# Mutating a minibinder against a bacterial Rrf2 family regulator

Target, an Rrf2 family transcriptional regulator: MRLTRGADYGIRCILYLAKQGGERAVLLRDISQAEEVPQSFLAKIFHTLGKAGLVKSRRGANGGFFLARPADRITLRELIEALEGPIALNMCLIREGECDRSDVCPVHPVWVEAQERMLEVLERATVAQLVEKSAPSPRSRSRRRRS

Starting minibinder, 94 residues: GEERIIEVDDDFVQEFALELWLRFEDFIDELERENGGRLSEEEYEEELRREMENIFVEMIERILENGVLTPEDEARLEELYRESPEFMIELYLD

Computed backbone of the complex, before any changes:
């Protein structure tokens, strides 16, 4: 399983919102500049996340986008599923009718268990935890040295 | 005449930006369905850039059916279009 670049960008933009305090509305233009992503793409991503209840918008002069819930109540699983759809390691876990050998397939139970364990990890990872782990590294400071 | 100046505030920009992306995305899906792999990468990109321009022009023409845009606001909307093709190509085609 591999996340699309679109999902990866969407997660990054959510982390940006959380870093701004989560309650302060941020304009698409500001997010676009900070994350180097076109406003048109962000509009699509935040429309999708809004339908999933992860982001809200406010209209008017102090408008923009903000988190719909506290960052410690938003999981990485939720973000991925909003952006990519249901997570599945194999086709037989997506649609029951596509592989009608689940009763006799010795591999199917292994996929079920593997997926459950992966989902448990993604469910425990919150936006708040990911933001906390985003502290600047010592290597980034040395690369910014000017001569 | 009495022409309405279309107000392009941040909310308008957000709605325009969303529609622009969704229409580009629809075209990419259709192009991939119809031409799956028969075009060279350069030919594919040229088709994409041409249709993105057509989409932008159609969207502007629809707005102008309801009024006029200031030059500054038209430039803002054009900038949204100009930043999209390169990013979309990188996102979906590579």
């Amino acid at each position: 399983m591999r996340l699309t670049r679109g999902a990866d960008y969407g997660i990054r933009c959510i982390l940006y919102l959380a870093k701004q305090g989560g309650e302060r509305a941020v304009l698409l233009r500001d997010i676009s500049q900070a994350e180097e992503v076109p406003q048109s793409f962000l509009a699509k991503i935040f429309h999708t996340l809004g339908k999933a209840g992860l982001v809200k918008s406010r209209r008017g002069a102090n408008g923009g986008f903000f988190l719909a819930r506290p960052a410690d109540r938003i999981t990485l699983r939720e973000l991925i599923e909003a952006l990519e759809g249901p997570i599945a390691l194999n086709m037989c876990l997506i649609r029951e009718g596509e592989c009608d050998r689940s009763d006799v397939c010795p591999v199917h139970p292994v996929w079920v268990e593997a997926q459950e364990r992966m989902l448990e990890v993604l469910e425990r990872a919150t936006v708040a935890q990911l933001v906390e782990k985003s502290a600047p590294s010592p290597r980034s400071r040395s690369r910014r040295r000017r001569s | 005449g009495e022409e309405r100046i279309i107000e392009v505030d941040d909310d308008f920009v957000q709605e325009f930006a969303l529609e622009l992306w969704l229409r580009f995305e629809d075209f990419i899906d259709e192009l991939e369905r119809e031409n799956g792999g028969r075009l060279s990468e350069e030919e594919y990109e040229e088709e994409l850039r041409r249709e993105m321009e057509n989409i932008f022009v159609e969207m502007i023409e629809r707005i102008l059916e309801n009024g006029v845009l200031t030059p500054e606001d038209e430039a803002r909307l054009e900038e949204l279009y100009r930043e999209s093709p390169e990013f979309m190509i990188e996102l979906y085609l590579d």

The site combined helical target residues, including Arg5, Tyr9, Ser40, Phe41 and Lys44, with loops carrying Pro38, Arg59 and Gly60. The binder met it with helices 1 and 3. All structures and binding outcomes here were computed, and none was tested by experiment.

## Trial 1: L18S/L91W

L18S/L91W made predicted affinity much lower than that of the starting design. Binder Leu18 had packed against target Ala43, Lys44 and His47, and Leu91 against Arg5, Tyr9 and Phe41. The variant could not be placed reliably. Serine may have left a gap, or tryptophan may have crowded its neighbours.

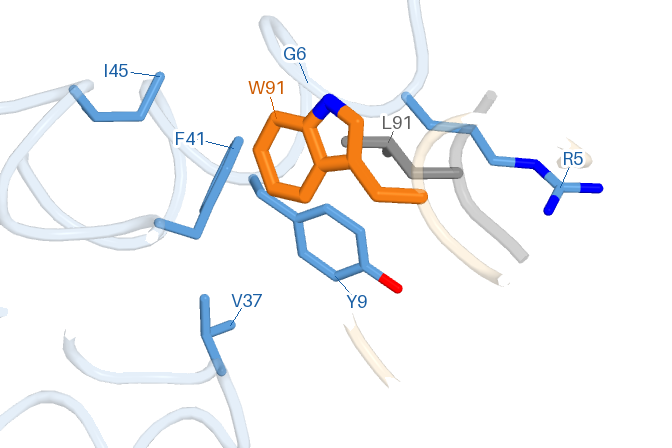
L91W overlaid on the earlier pose near target Arg5, Tyr9 and Phe41, with the old side chain gray, the new one orange and target residues blue. Each close-up shows one of several predicted models, with close polar atoms joined by dashes; some don't hold up in repeat predictions, and the text doesn't count them.

## Trial 2: Q14D/D73G

Q14D/D73G was predicted to be strongly deleterious, and no dependable pose emerged. Binder Gln14 had rested on target Leu28 and Phe65, whereas Asp73 had no lasting target contact. A short, charged aspartate may suit that nonpolar patch poorly, but glycine could also have loosened helix 3.

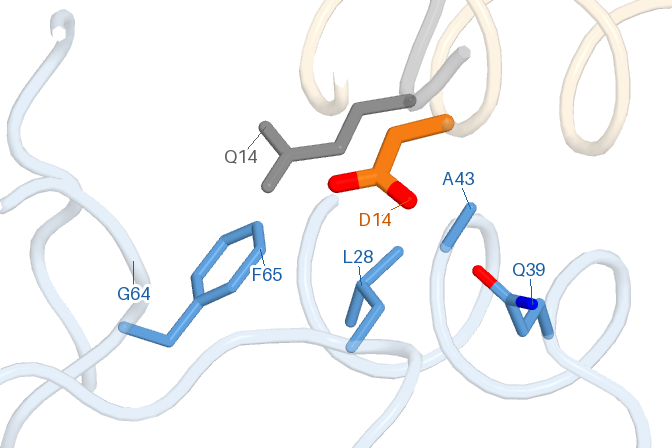
Q14D overlaid on the earlier pose near target Leu28 and Phe65.

## Trial 3: D11W/W21N

D11W/W21N was predicted to weaken binding greatly. Binder Asp11 had formed a salt bridge with target Arg59 and a hydrogen bond to the Gly60 backbone, while Trp21 had covered Ser40, Phe41 and Lys44. The variant's placement was uncertain, and losing either the carboxylate or the broad ring could have been responsible.

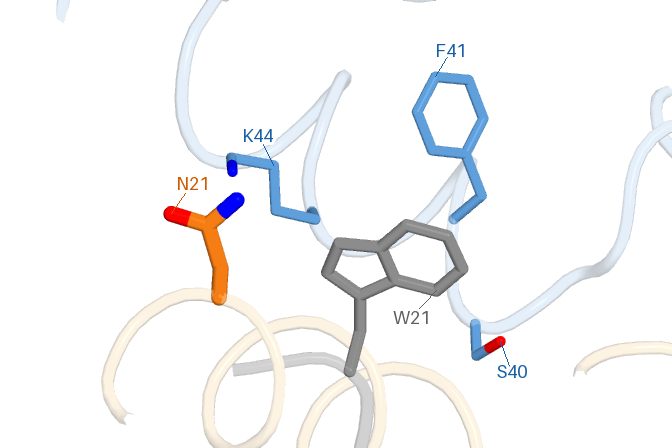
W21N overlaid on the earlier pose beside target Ser40, Phe41 and Lys44.

## Trial 4: F24Q

With F24Q, predicted affinity was far lower. Binder Phe24 had made no persistent target contact, yet the variant lacked a credible pose. The ring may have supported the binder's own fold in a way that polar glutamine could not.

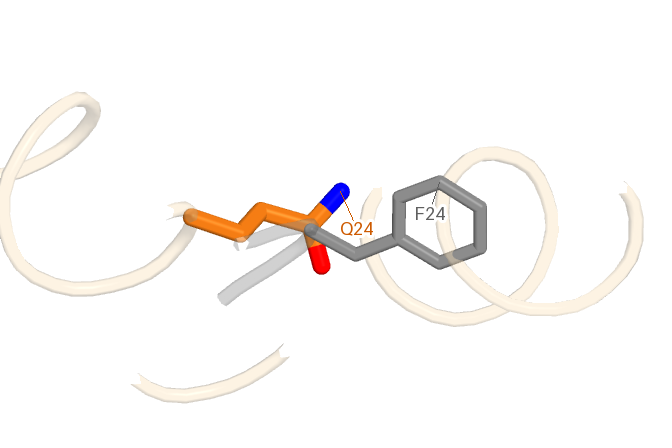
F24Q, with no target residue near enough to draw.

## Trial 5: E15D

E15D was predicted to strengthen binding and became the running best. Binder Asp15 kept the salt bridge that glutamate had made with target Arg59, and Gln14 gained a hydrogen bond to the backbone of target Leu28. One methylene shorter, aspartate may have held the same charge pair with less flexibility.

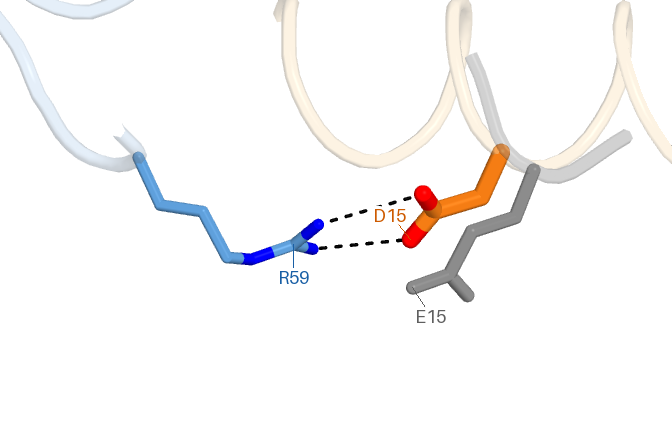
E15D beside target Arg59.

## Trial 6: D11P

D11P was predicted to be severely deleterious, leaving no trustworthy pose. In the running best, binder Asp11 lay against target Arg59 and hydrogen-bonded to the Gly60 backbone. Proline has no polar side chain to make that bond, and it may also have distorted helix 1.

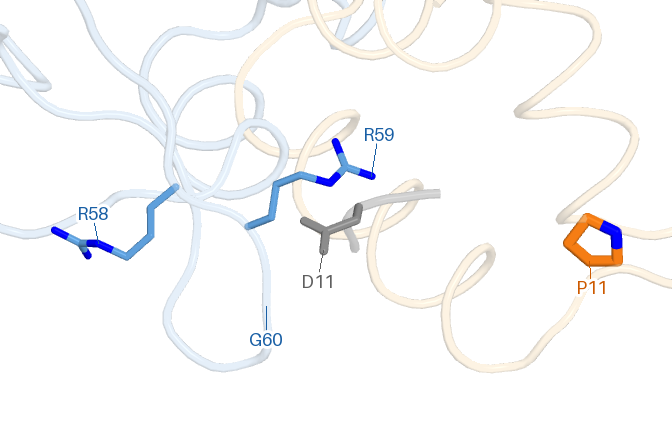
D11P overlaid on the earlier pose near target Arg58, Arg59 and Gly60.

## Trial 7: D15E/L18F

Predicted affinity was much lower for D15E/L18F. Binder Glu15 still paired with target Arg59, and Phe18 added Lys44 to leucine's contacts with Ala43 and His47. Binder Glu90 gained packing on Arg5, but Leu22 left Lys44, and Gln14 and Glu83 lost hydrogen bonds to the target backbone. The larger ring may have shifted the binder, although the trial also undid the mutation just adopted.

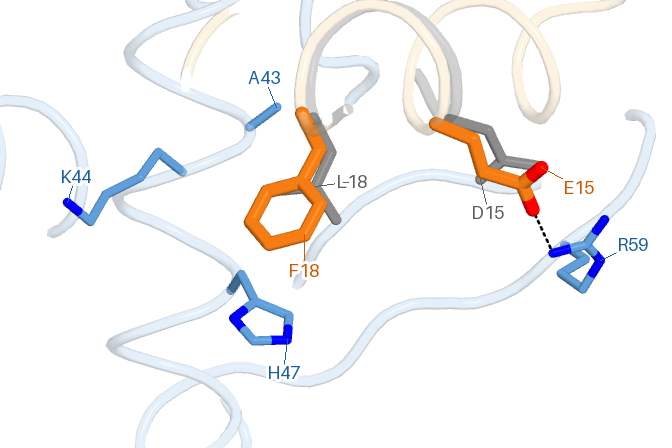
D15E/L18F near target Ala43, Lys44, His47 and Arg59.

## Trial 8: S84T

S84T was predicted to be beneficial, and joined E15D in the running best. Like serine, binder Thr84 hydrogen-bonded to target Ser40, and its extra methyl group may have steadied the hydroxyl. Binder Gln14 gained packing on target Phe65 and lost its bond to the Leu28 backbone, suggesting that this bond was dispensable.

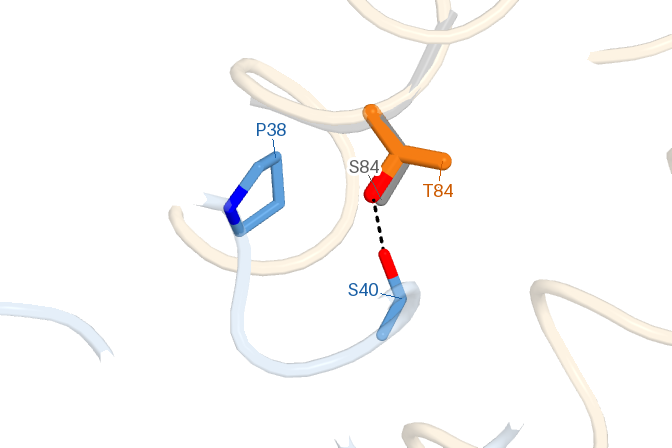
S84T beside target Pro38 and Ser40.

## Trial 9: D11E

D11E was predicted to weaken binding. Binder Glu11 kept the packing on target Arg59 and formed a salt bridge with it, but the hydrogen bond to Gly60 disappeared, as did the bridge from binder Asp15. The longer acid apparently competed with Asp15 for the arginine while giving up aspartate's hold on the loop backbone.

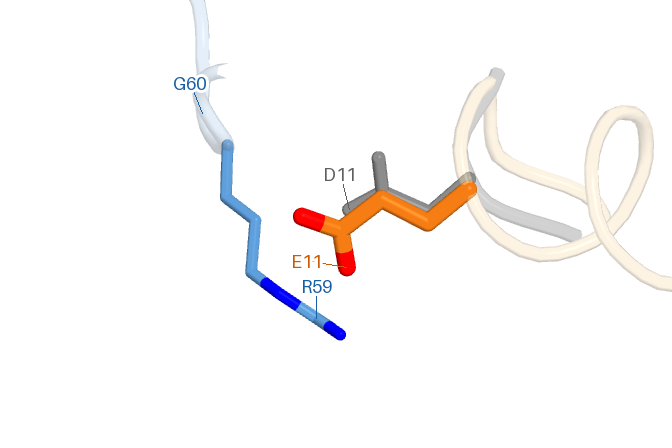
D11E beside target Arg59 and Gly60.

## Trial 10: L20F/F87I

For L20F/F87I, predicted affinity was substantially lower. Binder Phe87 had spanned target Tyr9, Val37, Pro38 and Phe41, but isoleucine reached only the latter two. Phe20 lost leucine's faint contact with Ser40. Binder Trp21 gained a hydrogen bond to the Ser40 backbone, while Leu22 and Leu91 parted from Lys44 and Arg5, respectively. Poorer coverage at position 87 was a plausible cause, though inseparable from the change at 20.

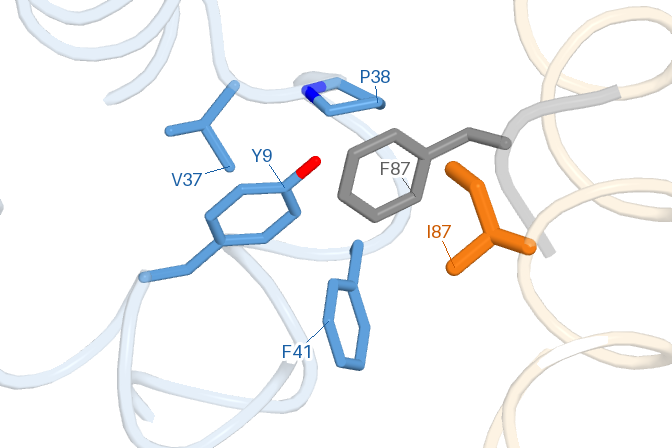
F87I among target Tyr9, Val37, Pro38 and Phe41.

## Trial 11: A17G

A17G was predicted to be neutral and was not kept. Binder Ala17 had packed on target Ser40, whereas glycine only brushed Ser40 and Ala43. Binder Leu80 gained contact with Ser40, perhaps offsetting the missing methyl group.

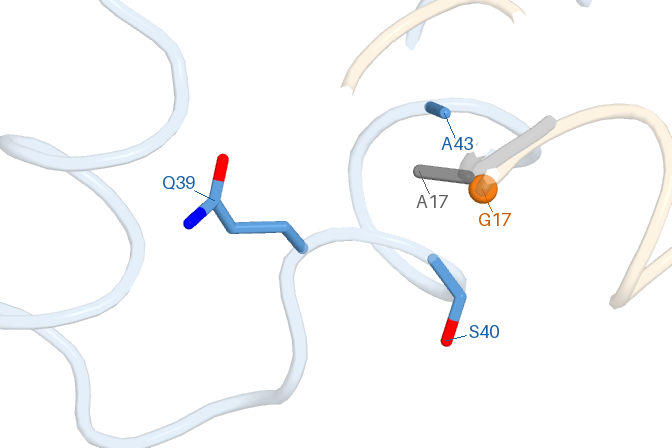
A17G near target Gln39, Ser40 and Ala43.

## Trial 12: Y44L

Y44L left predicted affinity essentially unchanged, so the running best stood. Neither tyrosine nor leucine at this position in binder helix 2 contacted the target consistently, and the aromatic ring seemed unnecessary.

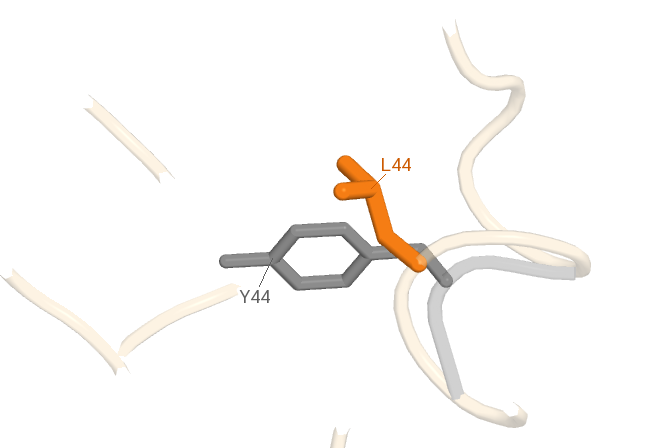
Y44L, with no target residue within drawing range.

## Trial 13: L20K

L20K was predicted to weaken binding sharply, and the variant found no convincing pose. Binder Leu20 had only grazed target Ser40, too little to explain the loss. Both substitutions tried here appeared in much poorer designs, so leucine's shape and nonpolar character may have mattered to the binder's internal packing.

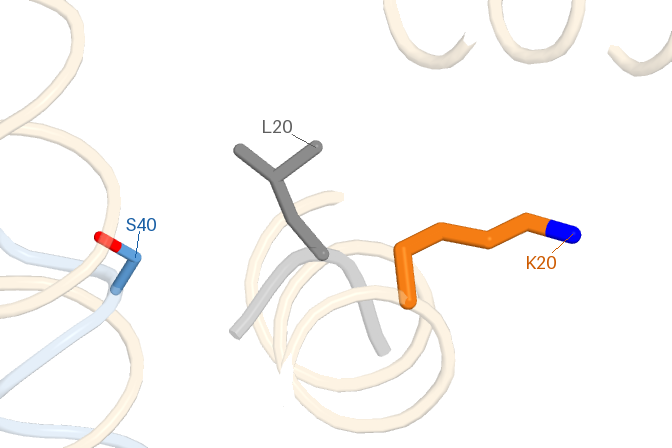
L20K overlaid on the earlier pose near target Ser40.

## Trial 14: E83W

Predicted affinity was about the same with E83W, which was not carried forward. Binder Glu83 had made marginal contact with target Pro38, while tryptophan lay across Glu36, Val37 and Pro38. A close approach of like charges, binder Arg76 and target Arg29, also vanished. The contacts did not explain why these apparent gains brought no benefit.

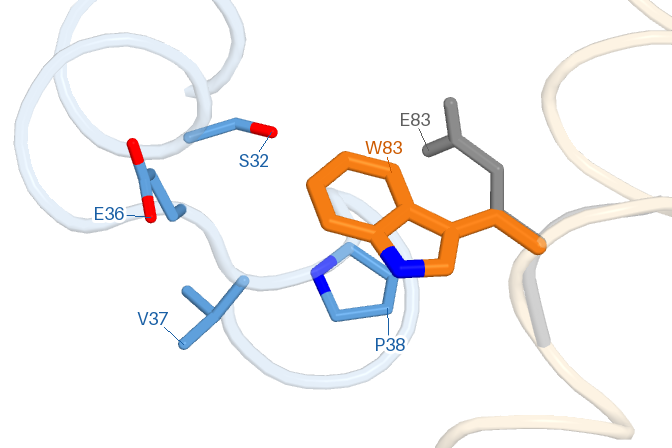
E83W beside target Glu36, Val37 and Pro38.

## Trial 15: L80S

L80S was predicted to have little effect on binding and was set aside. Binder Leu80 had packed on target Gln39, whereas serine merely skimmed Ser40. Leucine's contact with that polar side chain had probably contributed little.

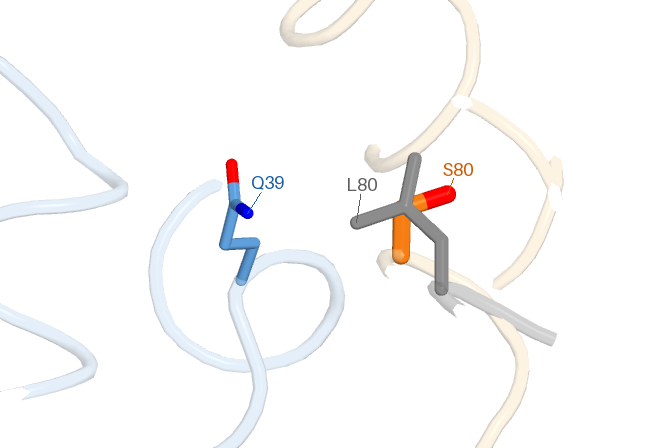
L80S near target Gln39.

## Trial 16: R23K/L64K

With R23K/L64K, predicted affinity was higher, and the pair entered the running best. Neither binder position, 23 in helix 1 or 64 in helix 2, held a stable target contact before or after. The contacts therefore offered no explanation, and neither mutation could be credited alone.

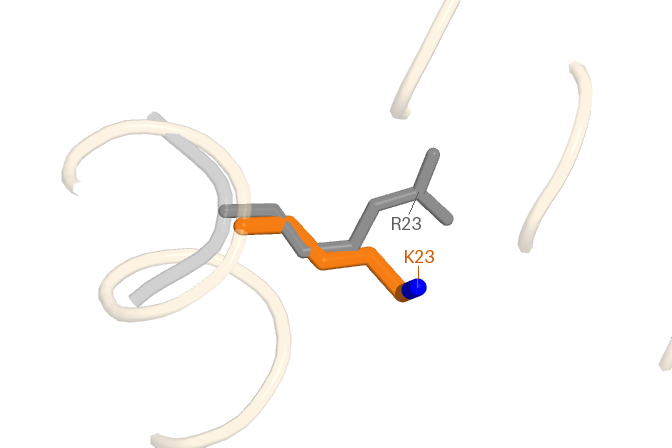
R23K, with no target residue close enough to show.

## The final design

The best design overall carried E15D/R23K/L64K/S84T: GEERIIEVDDDFVQDFALELWLKFEDFIDELERENGGRLSEEEYEEELRREMENIFVEMIERIKENGVLTPEDEARLEELYRETPEFMIELYLD

Its predicted affinity was much higher than the starting design's, and its interface was modelled with confidence. Contacts absent at the start included salt bridges from binder Asp10 to target Arg29 and from binder Asp94 to target Arg5.

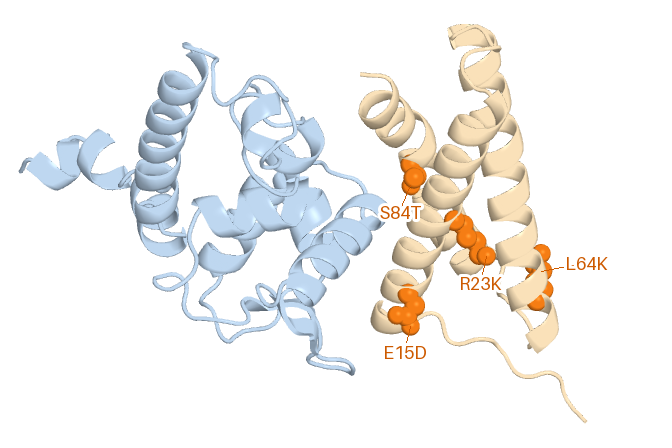
The final complex, with the target pale blue, the binder pale orange and the side chains that differ from the start as orange spheres.

## What this target wants from a binder

The predictions favored short acids at the target's Arg59 loop: binder Asp11 to hydrogen-bond with the Gly60 backbone and Asp15 to pair with the arginine. Opposite target Ser40, they favored threonine over serine at binder position 84.

Packing was carried by binder Gln14 on target Leu28 and Phe65, Leu18 and Trp21 around Lys44, and Phe87 and Leu91 around Phe41. The predictions supported keeping glutamine, the leucines and the aromatic rings there, although these positions were changed only in double mutants. Binder positions 17, 44, 80 and 83 each tolerated the one substitution tried.

The predictions argued against lengthening either aspartate, placing proline at position 11, or replacing binder Leu20 or Phe24 with a charged or polar residue, even though those two had little or no contact with the target.